User: The YcfA family protein poses a mixed chemical problem: this site sets aromatic and aliphatic side chains among acidic and basic ones, so a binder must cover greasy surface without stranding a charge.

Target: MKKISPTDWKTQVRIFEKAGCTFIRQSGDHLIFHHPSAKRAVVIPRYDEVPVTIILNNMKTIGMTREDYLRQIHE

Starting antibody Fv: VH: QVQLVQSGAEVKKPGSSVKVSCKASGYTLTDHDMHWVRQAPGQGLEWIGVIDVRYNFRAYNQKFKGRATITADKSTSTAYMELSSLRSEDTAVYYCARIRDIGGEDGEDLDVWGQGTLVTVSS VL: QIQLTQSPSSLSASVGDRVTITCSASSSRKYMYWYQQKPGKAPKAWIYKTSNLDSGVPSRFSGSGSGTDYTLTISSLQPEDFATYYCQQSGNSRFTFGGGTKVEIK

A model of the two together, with the target as the first chain:
């Protein structure tokens, strides 16, 4: 079973924008996105290495499955 | 051909502000972060800050936080750096320079530099 | 905040000499980057991601290192290599430069 691993912030933005997120604003070192299906914002820290905990939380926020995420990582 | 062309030299009094422009051509301003770096006479390179124009993201060297403001205008492909409350120690050549990296694999260095703008602060 | 210490601050060497410049980081880095700057000119990207030569950089230049210790080496110094060399790191989009190493030809 393939693990979800840390990525840079650009990879996260690519994946979540492709999934329908739109940029709203900067807050500190974080990029804040909206998703029409989500009640909470998607938050991507502008880090060289975005922690897996943040990735998993953002996936949950927009209803992205592990399988969908892993498919997107290869694109 | 990728090119960054900066505004001309300026002479400023202490306490005033300066705004340096940097016009980009040969690439899309939103694809590469723009950094600002200065160099005092006979000294090394000092990082001022960065703008990511696509996401309107800014970060600054703490030394300049509160005095430096980095902006961009996509319609004219021009970035700006404004430094307020100028002192004599702010006399330097100010450079704009773009980051190499588009997609996270190309490198996190500055592959294209402007020609530099001398800002002289004297009473 | 990451600090970079370059050594030496200056050096003088003869044409044909092997020259090594070091850059020591206050904490471990994934990559190091190098610039060449000649008097009166903007810096030029020289070596990226520790060991990759930028376009047009002669093969006598090499970069290496890992962790906290990085080097730029010129295998056979040429007159056109007179310049100041700077190392640079990036962390979360924030840059730090080393103090520079001025290379003079005897």
């Amino acid at each position: 079973m393939k693990k979800i691993s840390p990525t840079d912030w650009k990879t996260q933005v690519r994946i979540f924008e492709k999934a329908g997120c739109t940029f709203i604003r900067q807050s500190g070192d974080h990029l804040i996105f909206h998703h029409p299906s989500a009640k909470r914002a998607v938050v991507i820290p502008r880090y060289d290495e975005v922690p897996v905990t943040i990735i998993l939380n953002n996936m949950k926020t927009i209803g992205m499955t592990r399988e969908d995420y892993l498919r997107q990582i290869h694109e | 051909q990728v090119q960054l062309v900066q505004s001309g030299a300026e002479v400023k009094k202490p306490g005033s502000s300066v705004k340096v422009s940097c016009k980009a051509s040969g690439y899309t301003l939103t694809d590469h972060d723009m950094h600002w770096v200065r160099q005092a006479p006979g000294q090394g390179l000092e990082w001022i800050g960065v703008i990511d124009v696509r996401y309107n993201f800014r970060a600054y060297n703490q030394k300049f936080k509160g005095r430096a403001t980095i902006t961009a205008d996509k319609s004219t492909s021009t970035a700006y750096m404004e430094l307020s409350s100028l002192r004599s120690e702010d006399t330097a050549v100010y450079y704009c320079a773009r980051i190499r990296d588009i997609g996270g694999e190309d490198g996190e260095d500055l592959d294209v530099w402007g020609q530099g703008t001398l800002v002289t602060v004297s009473s | 905040q990451i600090q970079l210490t370059q050594s030496p601050s200056s050096l003088s060497a003869s044409v044909g000499d092997r020259v090594t410049i070091t850059c020591s980081a206050s904490s471990s880095r994934k990559y190091m980057y190098w610039y060449q700057q000649k008097p009166g000119k903007a810096p030029k990207a020289w070596i990226y991601k520790t060991s990759n030569l930028d376009s047009g950089v002669p093969s006598r230049f090499s970069g290496s290192g890992s962790g906290t210790d990085y080097t730029l080496t010129i295998s056979s110094l040429q007159p056109e290599d007179f310049a100041t060399y700077y190392c640079q790191q990036s962390g979360n989009s924030r840059f730090t430069f080393g103090g520079g190493t001025k290379v003079e030809i005897k």

How do they meet?

Model: All structures and binding effects here are computed, not measured, and may be mistaken. Binder residues carry HC or LC for heavy or light chain, numbered sequentially along each; unprefixed residues are the target's.

HC Tyr55 lies against Trp9, Val13, Phe23, Leu31 and Phe33 and hydrogen-bonds to Glu17. Arg46 forms salt bridges with HC Asp33 and HC Asp52 and a hydrogen bond with LC Ser93. LC Arg94 pairs with Asp29, and HC Asp101 with Lys10.

User: Is HC N56Q likely to hurt the interaction?

Model: No, the predicted interaction stays about the same, so the start is kept. Both amides only graze Gln26, and the extra length adds no contact.

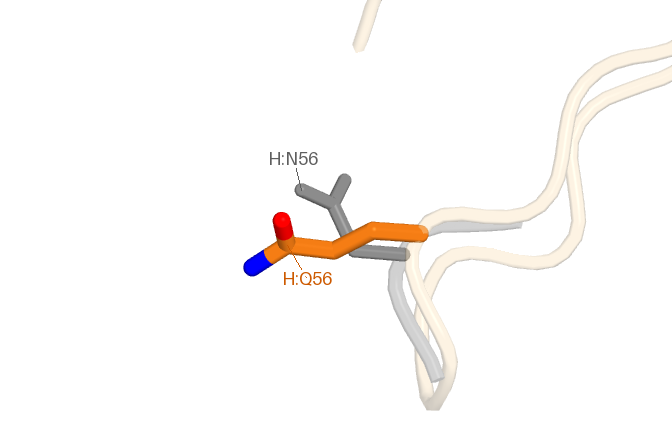
HC N56Q, with the old side chain gray and the new orange; target residues, blue in other close-ups, are too distant to appear. The close-ups each come from a single predicted structure, whose polar contacts are dashed; the discussion ignores those that don't recur across predictions.

User: Does LC G91Y give better affinity than the start?

Model: No, predicted affinity is about equal, and the mutation is dropped. Despite its ring, tyrosine merely brushes Asp48, as glycine does.

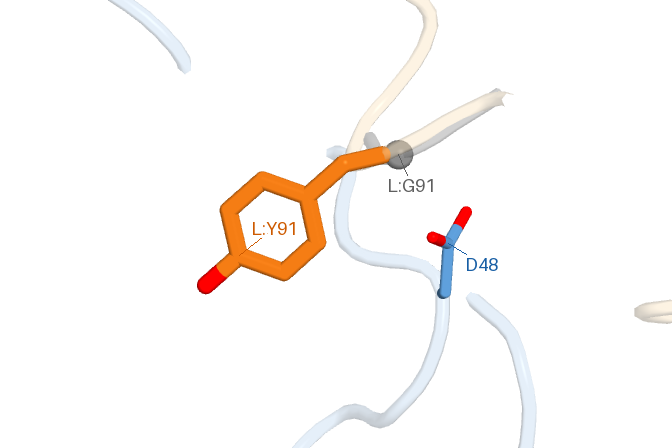
LC G91Y beside target Asp48.

User: What does HC D52E + LC G91Y do to binding?

Model: It greatly weakens predicted binding. HC Asp52 rests against Arg46 and pairs with its charge, while the variant cannot be placed reliably. Since LC G91Y alone is neutral, suspicion falls on the glutamate, which keeps the charge but may hold it too far out.

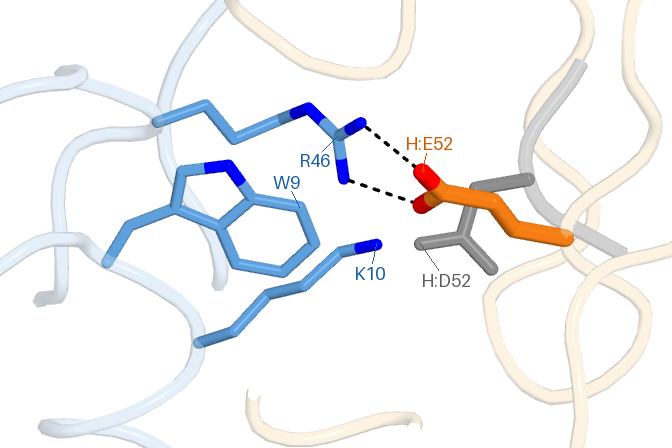
HC D52E with target Trp9, Lys10 and Arg46.

User: Is HC Y55M + HC F57W likely to hurt?

Model: Yes, it is predicted to hurt. HC Tyr55 covers the hydrophobic patch, and HC Phe57 lies against Gln26, Asp29, Leu31 and Arg46. The new contacts are uncertain, and this pair alone cannot show which mutation is responsible.

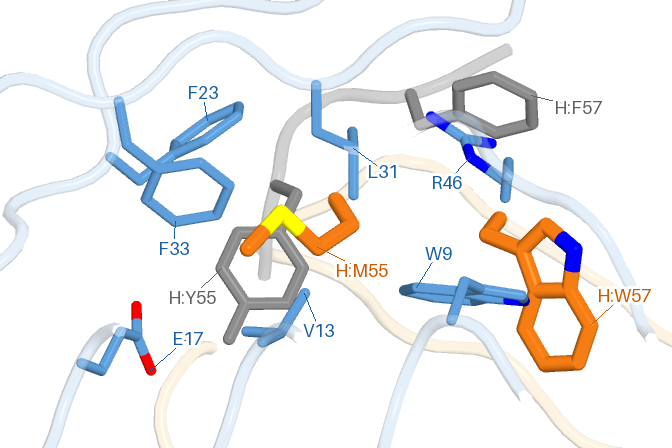
HC Y55M + HC F57W with target residues including Trp9, Glu17, Leu31 and Arg46.

User: Does HC F57Y improve affinity over the start?

Model: No, modelled affinity is poorer. The added hydroxyl may be awkward to accommodate where phenylalanine meets Leu31 and Arg46, but without a dependable structure that remains a guess.

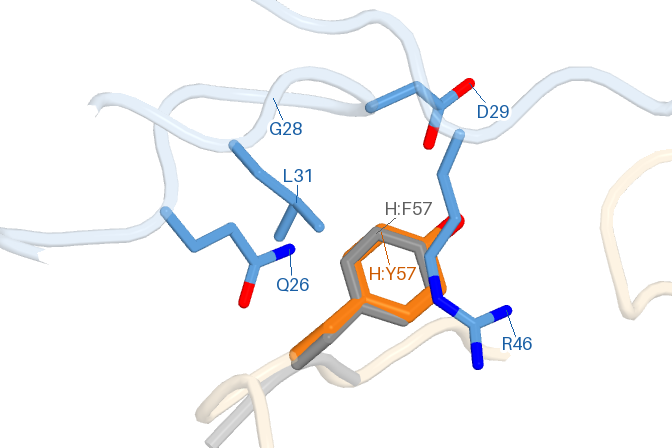
HC F57Y laid onto the earlier pose, with target Gln26, Gly28, Asp29, Leu31 and Arg46.

User: What does HC G103R do to binding?

Model: Nothing notable; predicted binding holds steady, and the start remains the best design so far. Glycine and arginine both just skim Lys10, so the new charge apparently matters little.

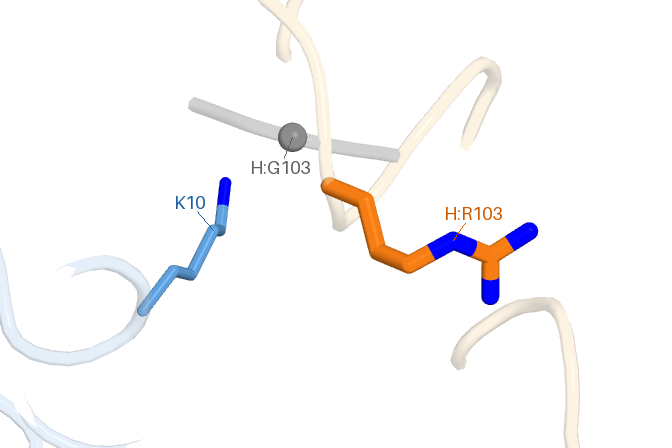
HC G103R beside target Lys10.

User: Is HC D106Q + LC G91K likely to hurt the interaction?

Model: No, it is predicted to help, making this the best design so far. Neither residue at HC 106 touches the target steadily, and LC Lys91 only brushes Asp48, as glycine does. Removing an acid and adding a base may suit the site's acidic loops, but the contacts don't explain the gain, and neither mutation can take sole credit.

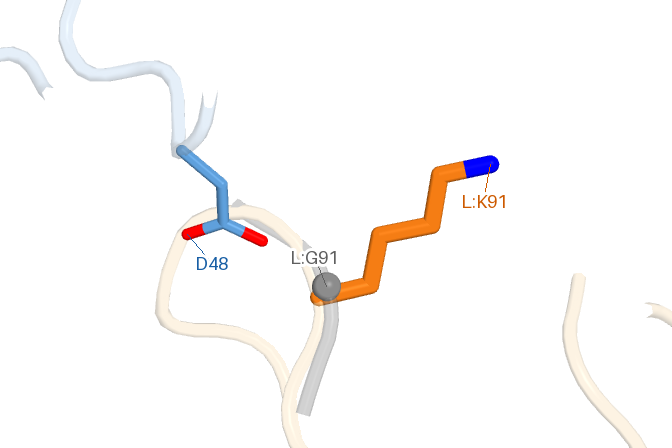
LC G91K beside target Asp48.

User: Does HC Y55V give better affinity than the best design so far?

Model: No, far poorer predicted affinity. Tyrosine spans helix residues Trp9 and Val13 and strand residues Phe23, Leu31 and Phe33. The valine variant has no trustworthy placement; its short, branched side chain probably cannot bridge that surface.

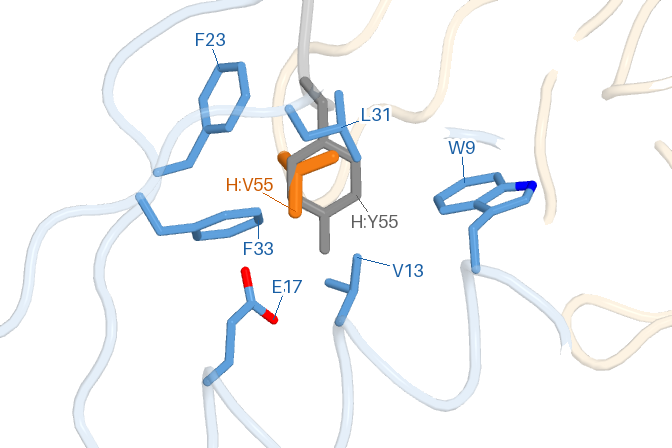
HC Y55V with target Trp9, Val13, Glu17, Phe23, Leu31 and Phe33.

User: What does HC Y55K do to binding?

Model: It sharply weakens computed binding, leaving the bound arrangement unclear. Lysine could in principle pair with Glu17, but it would replace a flat ring with a flexible, charged chain in mostly nonpolar surroundings.

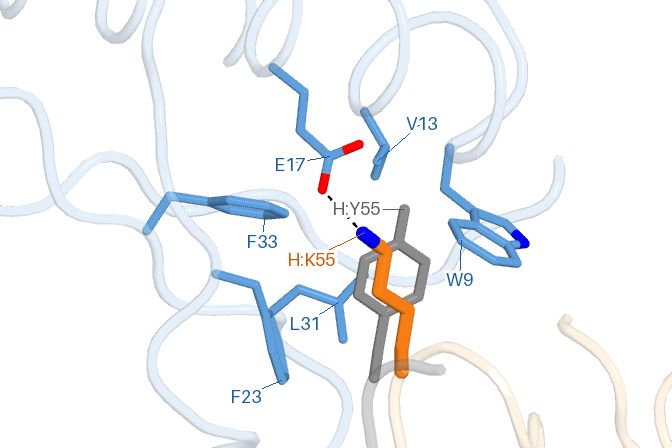
HC Y55K with target Glu17 and neighbours including Trp9 and Phe23.

User: Is HC Y55A likely to hurt?

Model: Yes, the predicted harm is large, and no reliable complex emerges. Alanine removes both the ring and the hydroxyl that reaches Glu17. As it adds neither bulk nor charge, losing tyrosine's contacts seems damaging enough by itself.

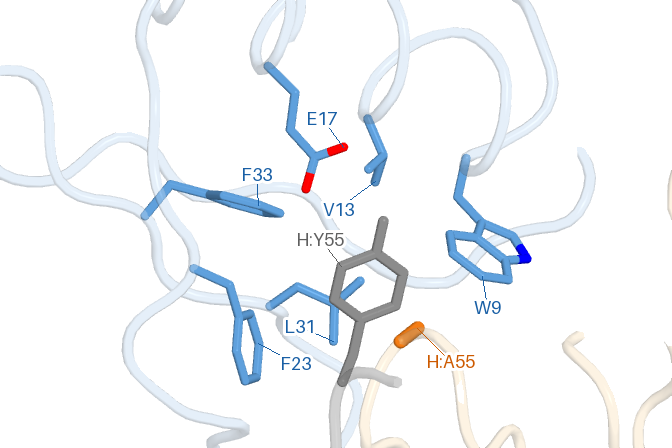
HC Y55A with target residues including Val13, Glu17 and Phe33.

User: Does HC I102Y give better affinity than the best design so far?

Model: Yes, far better predicted affinity, and it is carried forward. Isoleucine by now only grazes Lys10, and tyrosine makes no steady target contact. However, HC Gln106 now settles against Trp9, hydrogen-bonds to it, and forms a backbone hydrogen bond with Asp8. The benefit looks indirect, perhaps through reshaping the CDR-H3 loop that carries both binder residues.

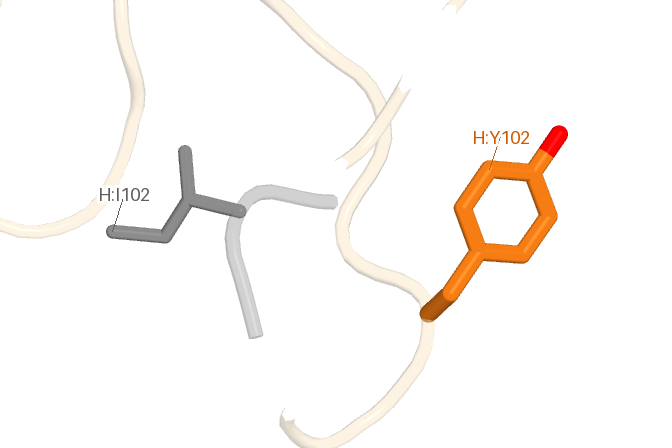
HC I102Y, with the old binder laid onto the new pose and no target residue near enough to draw.

User: What does HC Q106W do to binding?

Model: It greatly weakens predicted binding. Tryptophan leans on Trp9 and Lys10 but gives up the hydrogen bonds to Asp8 and Trp9. HC Tyr55 also loses Phe33, although HC Arg58 gains a backbone hydrogen bond with Gln26. Bulk seems a poor substitute for glutamine's polar fit.

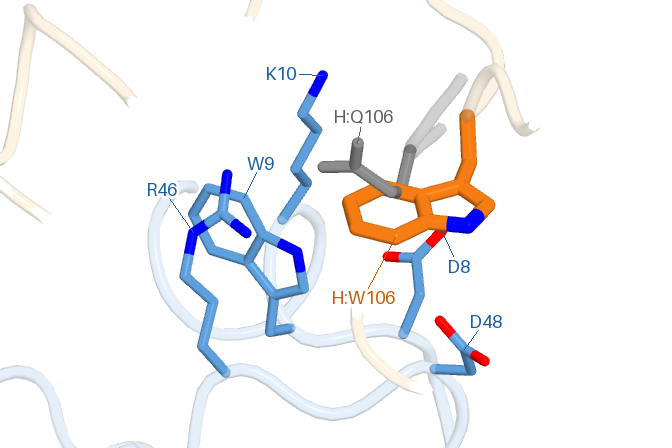
HC Q106W with target Asp8, Trp9, Lys10, Arg46 and Asp48.

User: Is HC E108K likely to hurt the interaction?

Model: No, it is expected to help, and it joins the best design so far. Glutamate puts a negative charge close to Asp48, whereas lysine forms a salt bridge with it. Turning repulsion into attraction plausibly explains the gain.

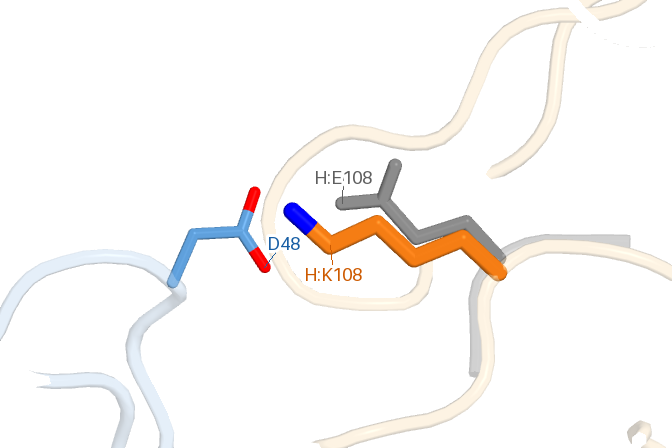
HC E108K beside target Asp48.

User: Does LC N92K improve on that design's affinity?

Model: No, computed affinity is far poorer. Asparagine rests against Tyr47 and hydrogen-bonds to Asp48 through both its backbone and its side chain; lysine keeps only the backbone bond.

Elsewhere, HC Asp33 loses its salt bridge to Arg46, HC Asp52 stops resting against Arg46, and both pair with Lys10. HC Lys108 gains a bridge to Asp8, and HC Tyr55 loses Phe33. The small amide may keep the whole interface aligned, which new salt bridges apparently cannot make up for.

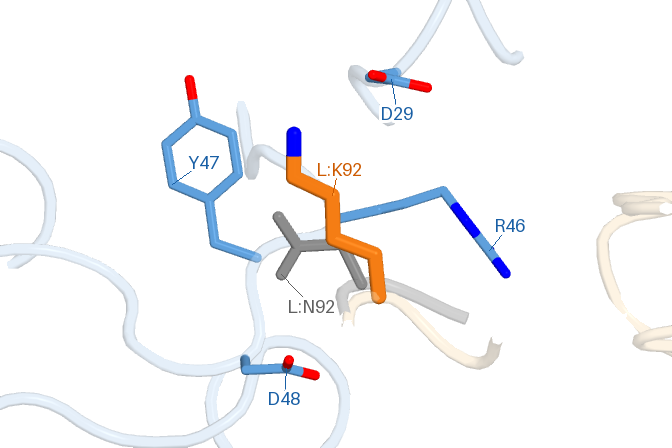
LC N92K with target Asp29, Arg46, Tyr47 and Asp48.

User: What does HC F57W alone do to binding?

Model: It strengthens predicted binding and is kept. Tryptophan retains phenylalanine's contact with Asp29 and Arg46 and adds hydrogen bonds to Asp29 and the Gly28 backbone. Its ring NH may suit this loop in a way tyrosine's hydroxyl does not. This points to HC Y55M as the liability in the earlier pair, though the surrounding design differs.

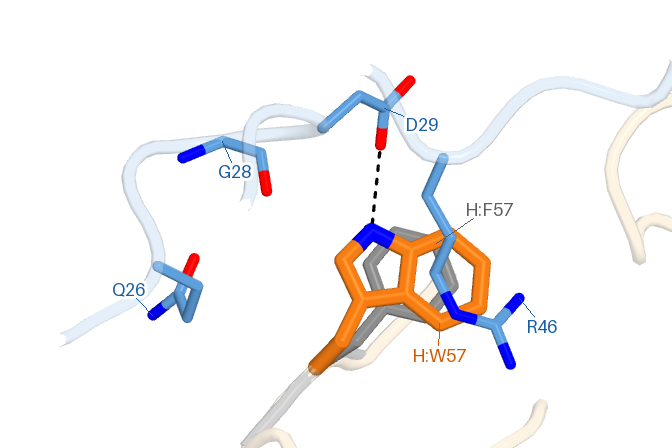
HC F57W with target Gln26, Gly28, Asp29 and Arg46.

User: Is HC Y55N likely to hurt?

Model: Yes, the prediction is a large loss. Of tyrosine's partners, asparagine keeps only Leu31, and the Glu17 hydrogen bond disappears. HC Trp57 gains contact with Gln26 but loses its bond to Gly28. The amide seems too small and polar for this patch.

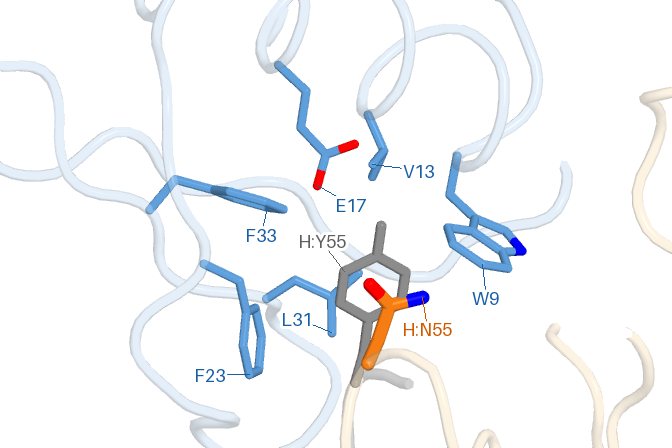
HC Y55N with target residues including Trp9, Glu17 and Leu31.

User: Which design is best overall?

Model: The one carrying HC F57W + HC I102Y + HC D106Q + HC E108K + LC G91K. It is predicted to bind far better than the start, with a confidently modelled interface.

Its sequence: VH: QVQLVQSGAEVKKPGSSVKVSCKASGYTLTDHDMHWVRQAPGQGLEWIGVIDVRYNWRAYNQKFKGRATITADKSTSTAYMELSSLRSEDTAVYYCARIRDYGGEQGKDLDVWGQGTLVTVSS VL: QIQLTQSPSSLSASVGDRVTITCSASSSRKYMYWYQQKPGKAPKAWIYKTSNLDSGVPSRFSGSGSGTDYTLTISSLQPEDFATYYCQQSKNSRFTFGGGTKVEIK

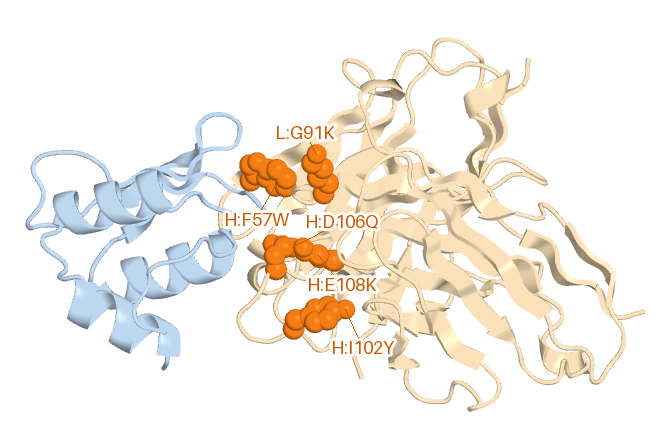
The whole final complex, target pale blue and binder pale orange, with side chains that differ from the start as orange spheres.

User: What does this target want from a binder?

Model: The predictions favor tyrosine at HC 55, covering the hydrophobic patch and reaching Glu17, and tryptophan at HC 57 against Gly28 and Asp29. Around Arg46 they favor the short acids HC Asp33 and HC Asp52, supported by LC Ser93, with LC Arg94 pairing with Asp29.

Amides suit LC 92, against Tyr47 and Asp48, and HC 106, which hydrogen-bonds to Asp8, Trp9 and Arg46 in the final model. Tyrosine at HC 102 seems to help indirectly. Lysine is preferred at HC 108, although its salt bridge is not among the final model's main contacts, so removing the acid may matter more.

The predictions argue against replacing HC Tyr55, placing an acid near Asp48, using tyrosine at HC 57, tryptophan at HC 106 or lysine at LC 92, and probably against lengthening HC Asp52.